# Swapping residues in an antibody Fv against a DUF3253 domain

The target is a DUF3253 domain-containing protein from Alphaproteobacteria. All structures and binding effects here are model predictions, not experimental findings.

Target: MNDDTVDNTILSLVEASGAGKSISPAEAAQALDAENWRSRLSAVKQGAVRLAQAGRVEILRKGKPVGPADFKGVYRITLKT

Starting design: VH: EVQLVESGGGLVKPGGSLKLSCTASGFTEDPAGMSWVRQTPEKRLEWVAFIYFRSGDKYYPDTVKGRFTISRDNAENTLYLQMSSLKSEDTAIYYCARDYYNRFEYWGLGTTLTVSS VL: DIQMTQSPSSLSASLGGRVTITCKASQDVSKFVAWYQHKPGKGPRLLIHYASKLAPGIPSRFSGSGSGRDYSFSISNLEPEDVATYYCLQSRDLFSFGAGTKLELK

A model of the two together, with the target as the first chain:
Amino acid sequence: MNDDTVDNTILSLVEASGAGKSISPAEAAQALDAENWRSRLSAVKQGAVRLAQAGRVEILRKGKPVGPADFKGVYRITLKT
Amino acid sequence: EVQLVESGGGLVKPGGSLKLSCTASGFTEDPAGMSWVRQTPEKRLEWVAFIYFRSGDKYYPDTVKGRFTISRDNAENTLYLQMSSLKSEDTAIYYCARDYYNRFEYWGLGTTLTVSS
Amino acid sequence: DIQMTQSPSSLSASLGGRVTITCKASQDVSKFVAWYQHKPGKGPRLLIHYASKLAPGIPSRFSGSGSGRDYSFSISNLEPEDVATYYCLQSRDLFSFGAGTKLELK
């Protein structure tokens, strides 16, 4: 899976969700591969990290921003304003 | 003000070649990529080439693959479409478009290519 | 390749009326559908993106909906400036346009 495709898909979904809203990794993975979306979850996480490091998105846990490095568990992605 | 300006269209015989240009100005953010899209005389819109801004990876539909080459010069904010082995079905108005968030938000006014004997 | 089947190919409607145009994708496009207005001598104009989101500066009389493979676009309170050709675009897997719908006023 091309990194540009992953990153652009995440950005498209977070932009479409609107200000103050977020998407789940599953939503992004399903947009990339509806039938085999679980296989895309690692690529989505790596894309979210790249985009957060570039200042384009924020990674949220329990509604609070976390750093793009060294997080575990459930997360969501939102557009950084 | 943001602007995309296409140029380089003209009349070409079948089998000939032509290079189109598109100059971007006024944009403050880099796009995800850029495309060439054409409108045929039958009023169909057809995507014909896409290039990612960062990677430079290029994509084409089968109808033009091997005959058209998209390229860019980021220092001059210019997108190119090199067309060869032109056919009458390539006659169209050619637009450049900037891709943001999986959509073409900004378009030029187009430049016309006529391929005729 | 994802094909977009757009209907109808042409429409004739009255000022102040409402029209609806549909696009059906050959496979799921996950709401990555945009709608464009195109007038001669101008570049296409983005109206709707992500199936239902208004582009900046577009009046709310334009609307879109849909999911999966089935998408709709509507114009209410038709005005003379709405005379144009309208296209759907899928951007789920590269790009494909519908064949277009020519809108005329009665």

Residues are numbered sequentially along each chain. Binder residues are marked VH or VL, and unmarked ones belong to the target.

The Fv lies along the target's first helix. At the acidic beginning, VH Y52 packs on D4, VH S55 hydrogen-bonds to it, and VH R54 forms salt bridges with D4 and D7. CDR-H3 covers the stretch from N8 to E15. VL F32 and VL Y50 rest around L13, and VL R92 reaches the backbone of A31 on a neighboring helix.

## VH F53V and VH D57N

In CDR-H2, VH F53 has no steady target contact, and VH D57 sits near the like-charged D4. After both swaps, the Fv is predicted to hold the target more tightly than the starting design does.

VH V53 stays out of contact, while VH N57 and VH Y59 now hydrogen-bond to D4. VH Y52 gains packing on N8, though the VH R54 bridge to D4 and some CDR-H3 contacts with S12 go. Replacing a repelling carboxylate with an amide donor plausibly helps, but neither swap is isolated. This mutant becomes the working design.

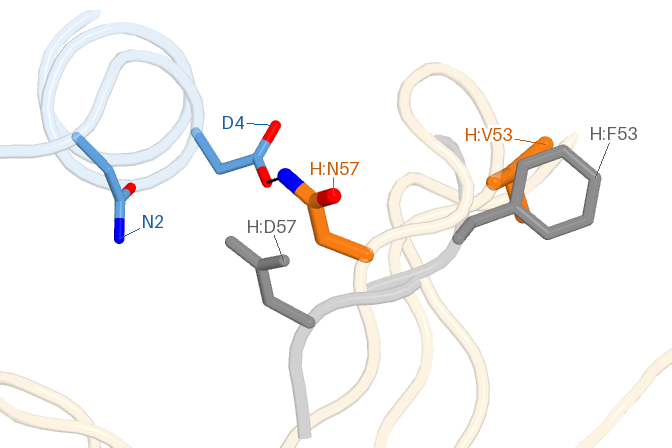
VH D57N and VH F53V near N2 and D4, with old side chains gray, new ones orange and target residues blue. Each close-up shows one of several predicted models, with close polar atoms joined by dashes; the text counts only contacts that most of the models share.

## VL S52D and VL K53R

In CDR-L2, VL S52 makes no lasting contact and VL K53 grazes A16. If these swaps are made, predicted binding is comparable.

VL D52 remains unengaged, and VL R53 hydrogen-bonds to the A16 backbone, apparently adding little at this edge. Neither is kept.

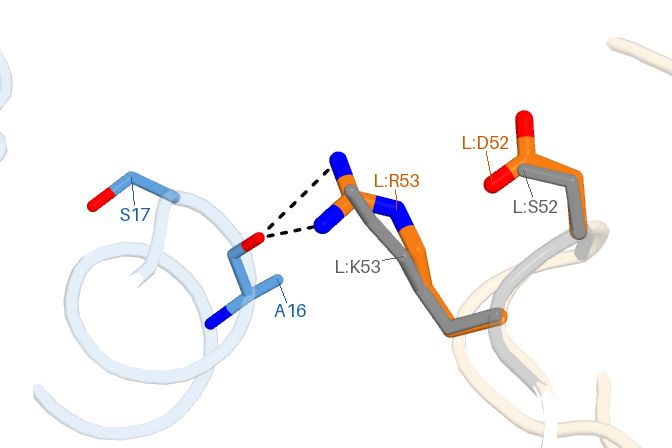
VL K53R and VL S52D near A16 and S17.

## VH R103L and VL K53R

VH R103, in CDR-H3, forms a salt bridge with E15, while VL K53 only brushes A16. These swaps yield a far looser predicted binder.

The model cannot place the mutant reliably. Since VL K53R was tolerated in the previous pair, the likelier cause is leucine's inability to pair with E15.

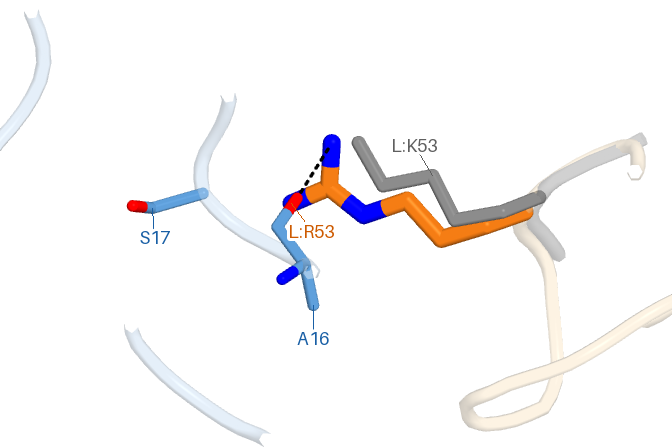
VL K53R beside A16 and S17.

## VH Y59K and VH N102G

VH Y59, in CDR-H2, hydrogen-bonds to N2 and D4, and VH N102, in CDR-H3, to N8. After these swaps, the modelled hold is far looser than the working design's.

No dependable pose emerges. Lysine gives up the rigid phenol, and glycine removes a side chain and adds flexibility, so either could be responsible.

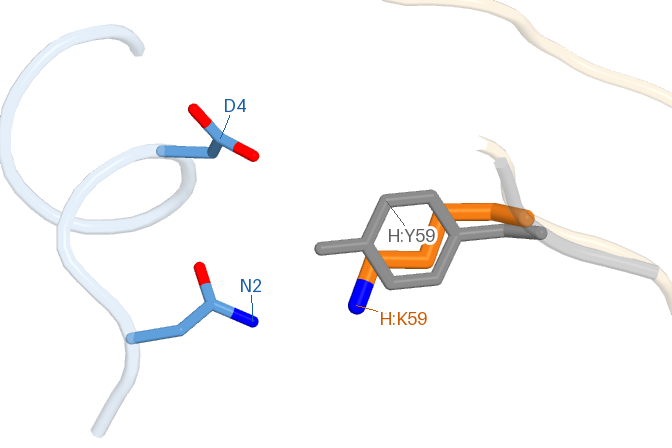
VH Y59K near N2 and D4, laid onto the working design's pose.

## VH Y59W and VL D28H

VH Y59 bonds to N2 and D4, and VL D28, in CDR-L1, skims A34. With both changed, binding is expected to be much poorer.

The placement is uncertain. Tryptophan is aromatic but bulkier and lacks the hydroxyl, which may matter more than the peripheral VL swap.

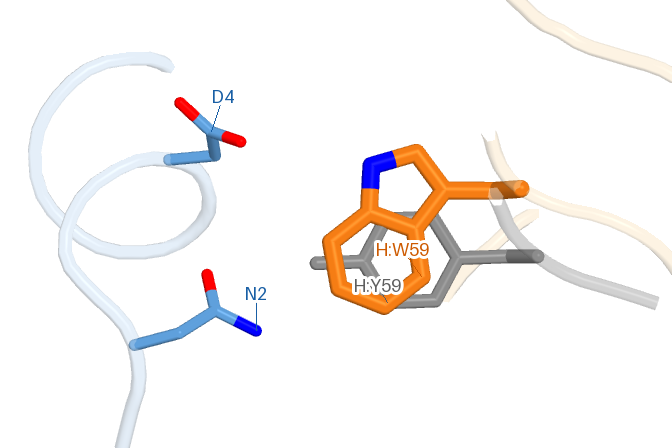
VH Y59W beside N2 and D4.

## VL S30E and VL R92Y

VL S30, in CDR-L1, packs on A31, and VL R92, in CDR-L3, hydrogen-bonds to the backbone of A31 and L32. The swaps give a much weaker predicted binder.

Its binding mode is unresolved. Arginine suits the carbonyls exposed at a helix end, which tyrosine may serve poorly, and glutamate may be unwelcome near D33.

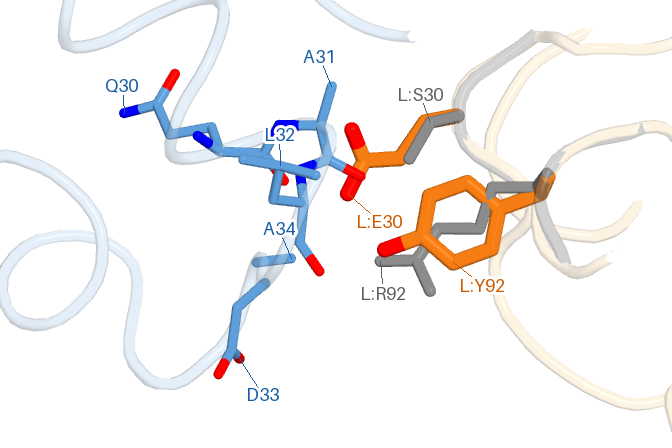
VL R92Y and VL S30E near Q30 to A34, laid onto the working design's pose.

## VH N57E and VH N102L

VH N57 hydrogen-bonds to D4, and VH N102 to N8. After these swaps, the Fv is predicted to hold on more loosely.

VH E57 bonds to N2 instead, and VH L102 packs on N8 and S12. Nearby contacts shuffle: VH D99 bonds to N8, while VH Y59 loses D4. Returning an acid to the vicinity of D4 is a plausible cost, though the two effects cannot be separated. Both swaps are set aside.

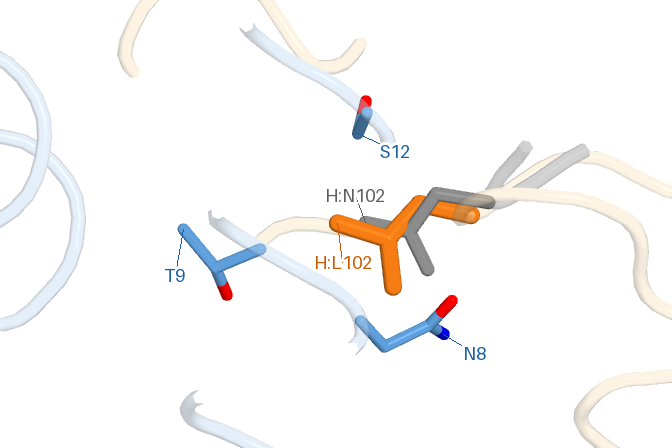
VH N102L beside N8, T9 and S12.

## VH D99T

VH D99, at the base of CDR-H3, has no steady target contact in the working design. If it becomes threonine, predicted binding is better.

VH T99 also stays off the target, but VH Y59 gains packing on D4. The contacts hardly explain the gain, which may come from a change in loop shape or from shedding negative charge near an acidic helix. The swap joins the working design.

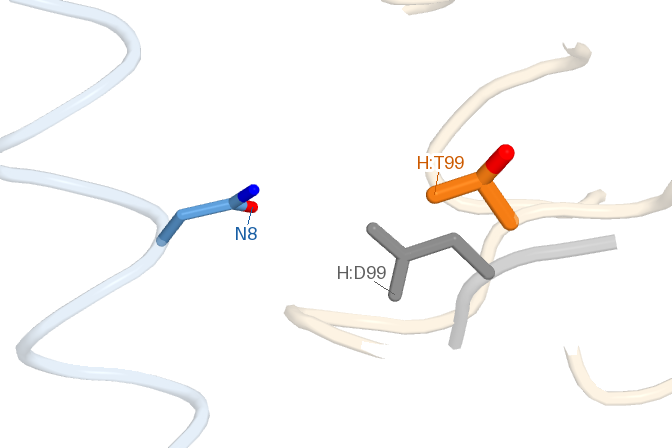
VH D99T near N8.

## VH R54Y and VH Y59K

VH R54, in CDR-H2, bridges to D7 but lies near the like-charged R56. VH Y59 bonds to N2 and D4 and packs on D4. Swapping both yields a far looser predicted binder.

No pose is trustworthy. Any relief near R56 is probably outweighed by losing the salt bridge, the phenol, or both.

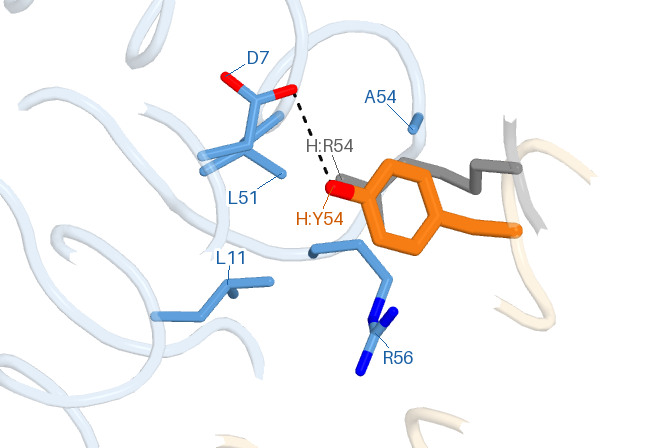
VH R54Y among D7, L11, L51, A54 and R56.

## VL F32I and VL Y50D

VL F32, in CDR-L1, packs on T9, S12 and L13, and VL Y50, in CDR-L2, on L13 and A16. After these swaps, the computed hold is much looser.

The complex has no reliable arrangement. Both rings covering L13 are gone, and aspartate probably suits this nonpolar patch badly.

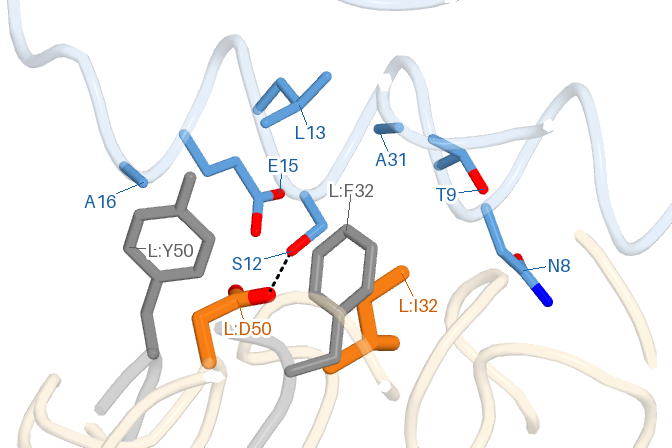
VL F32I and VL Y50D near the N8 to A16 stretch and A31.

## VH M34E and VH N102L

VH M34, in CDR-H1, has no steady target contact, and VH N102 now packs on S12. If both are swapped, the model expects better binding.

VH E34 makes no steady contact either. VH L102 packs on N8 and S12, and its backbone and that of VH Y101 hydrogen-bond to S12, while VH Y59 loses its packing on D4. Leucine may seat the loop more snugly. However, it fared worse alongside VH N57E, before VH D99T was present, so its value may depend on context or VH E34 may contribute. Both swaps enter the working design.

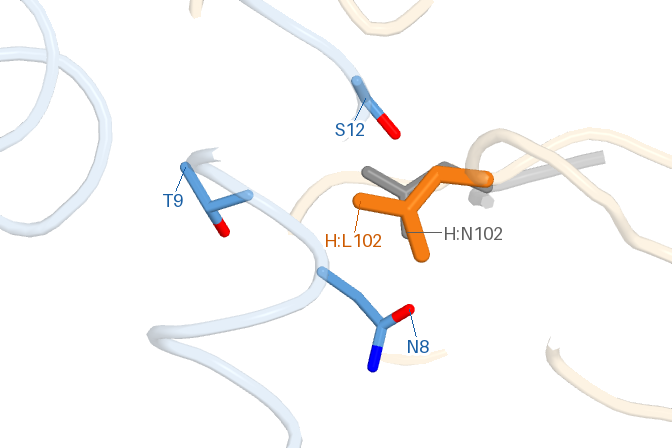
VH N102L against N8, T9 and S12.

## VH S55W

VH S55, in CDR-H2, hydrogen-bonds to D4. Tryptophan here yields a far looser predicted binder.

The model finds no convincing pose. This lone swap suggests that the site needs a small hydroxyl or lacks room for an indole.

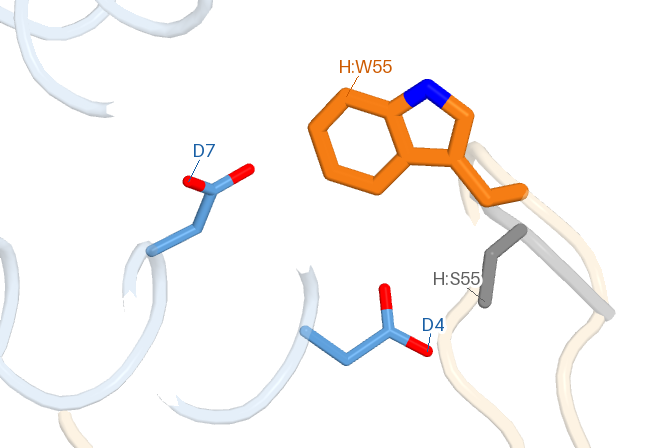
VH S55W beside D4 and D7.

## VH R103F and VL F32Y

VH R103 pairs with E15, and VL F32 packs on T9, S12 and L13. After these swaps, the predicted hold is far looser.

The docking is uncertain. As with leucine at VH 103, the positive partner for E15 is gone, although the added VL hydroxyl could also crowd the helix.

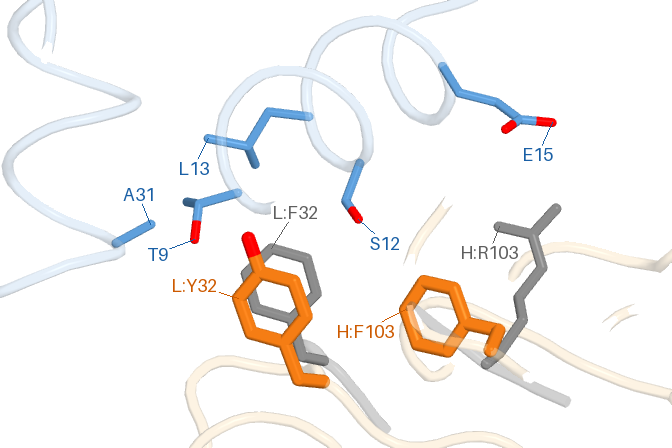
VL F32Y and VH R103F near T9, S12, L13, E15 and A31.

## VH Y59V and VH L102F

VH Y59 bonds to N2, while VH L102 packs on N8 and S12 and bonds to S12 through its backbone. If these swaps are made, binding is expected to be much poorer.

No clear pose results. Valine cannot supply the bond to N2, and phenylalanine may be too large for its site.

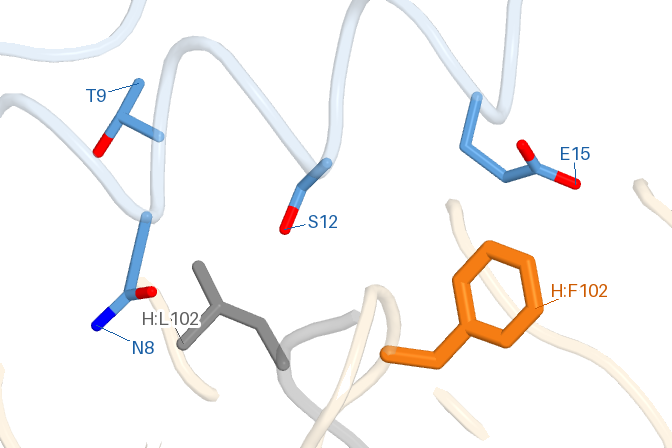
VH L102F near N8, T9, S12 and E15.

## VH Y101E and VL H49N

VH Y101, in CDR-H3, packs on L11, S12 and E15, with a backbone bond to S12. Framework residue VL H49 grazes E15. The swaps yield a much weaker predicted binder.

Its position on the target is unsettled. Glutamate probably both uncovers L11 and repels E15.

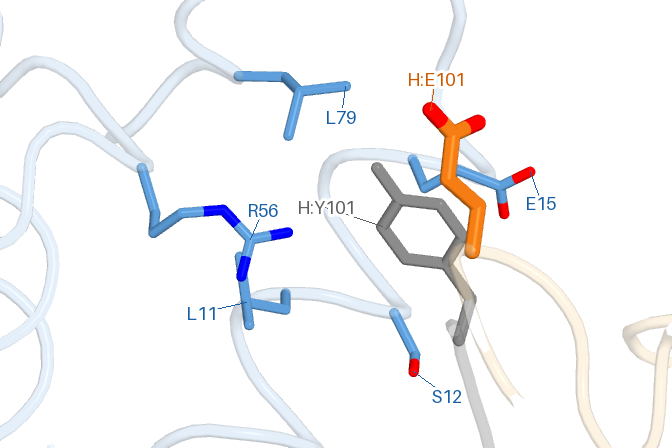
VH Y101E near L11, S12, E15, R56 and L79, laid onto the working design's pose.

## VH Y101L and VL D28E

VH Y101 lies across L11, S12 and E15, and VL D28 lightly touches A34. After these swaps, the modelled hold is far looser.

VH L101 still packs on L11 and E15 but loses S12, backbone bond included, and VH Y52 leaves N8. VL E28 remains marginal. Together with the glutamate mutant, this suggests VH 101 needs a broad ring rather than hydrophobicity alone.

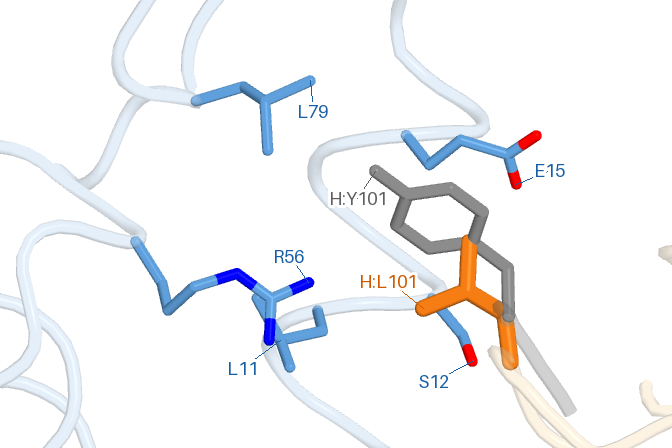
VH Y101L near L11, S12, E15, R56 and L79.

## The final design

The best design overall carries VH M34E, F53V, D57N, D99T and N102L, with VL unchanged. It is predicted to bind far better than the starting design, and its interface is modelled with confidence.

Final design: VH: EVQLVESGGGLVKPGGSLKLSCTASGFTEDPAGESWVRQTPEKRLEWVAFIYVRSGNKYYPDTVKGRFTISRDNAENTLYLQMSSLKSEDTAIYYCARTYYLRFEYWGLGTTLTVSS VL: DIQMTQSPSSLSASLGGRVTITCKASQDVSKFVAWYQHKPGKGPRLLIHYASKLAPGIPSRFSGSGSGRDYSFSISNLEPEDVATYYCLQSRDLFSFGAGTKLELK

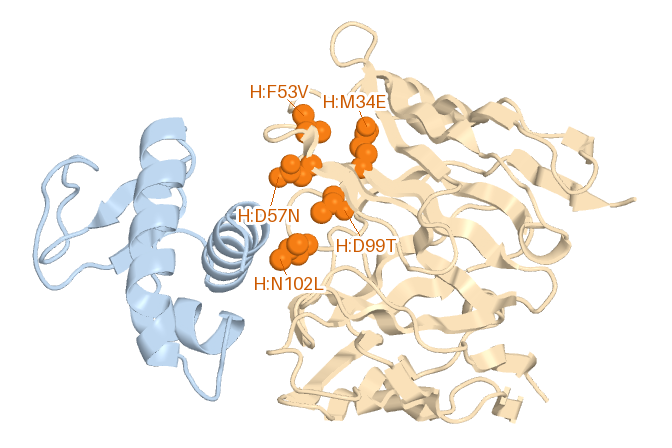
The final complex, with the target pale blue, the binder pale orange and changed side chains as orange spheres.

## What this target wants

At the acidic start of the helix, the predictions favor hydrogen-bond donors: a small VH S55 and a neutral VH N57 for D4, and VH Y59 for N2. They favor positive partners for D7 and E15, supplied by VH R54 and VH R103.

Along the helix face, they favor rings at VH 52, VH 101, VL 32 and VL 50, with leucine at VH 102 in the final context. VL S30 and VL R92 engage the backbone at the neighboring helix's end. Behind the interface, threonine is favored over aspartate at VH 99.

The predictions argue against acids facing D4 or E15, bulk at VH 55, and giving up the contacting rings or arginines. Most swaps came in pairs, so the evidence for individual positions is firmest at VH 55 and VH 99.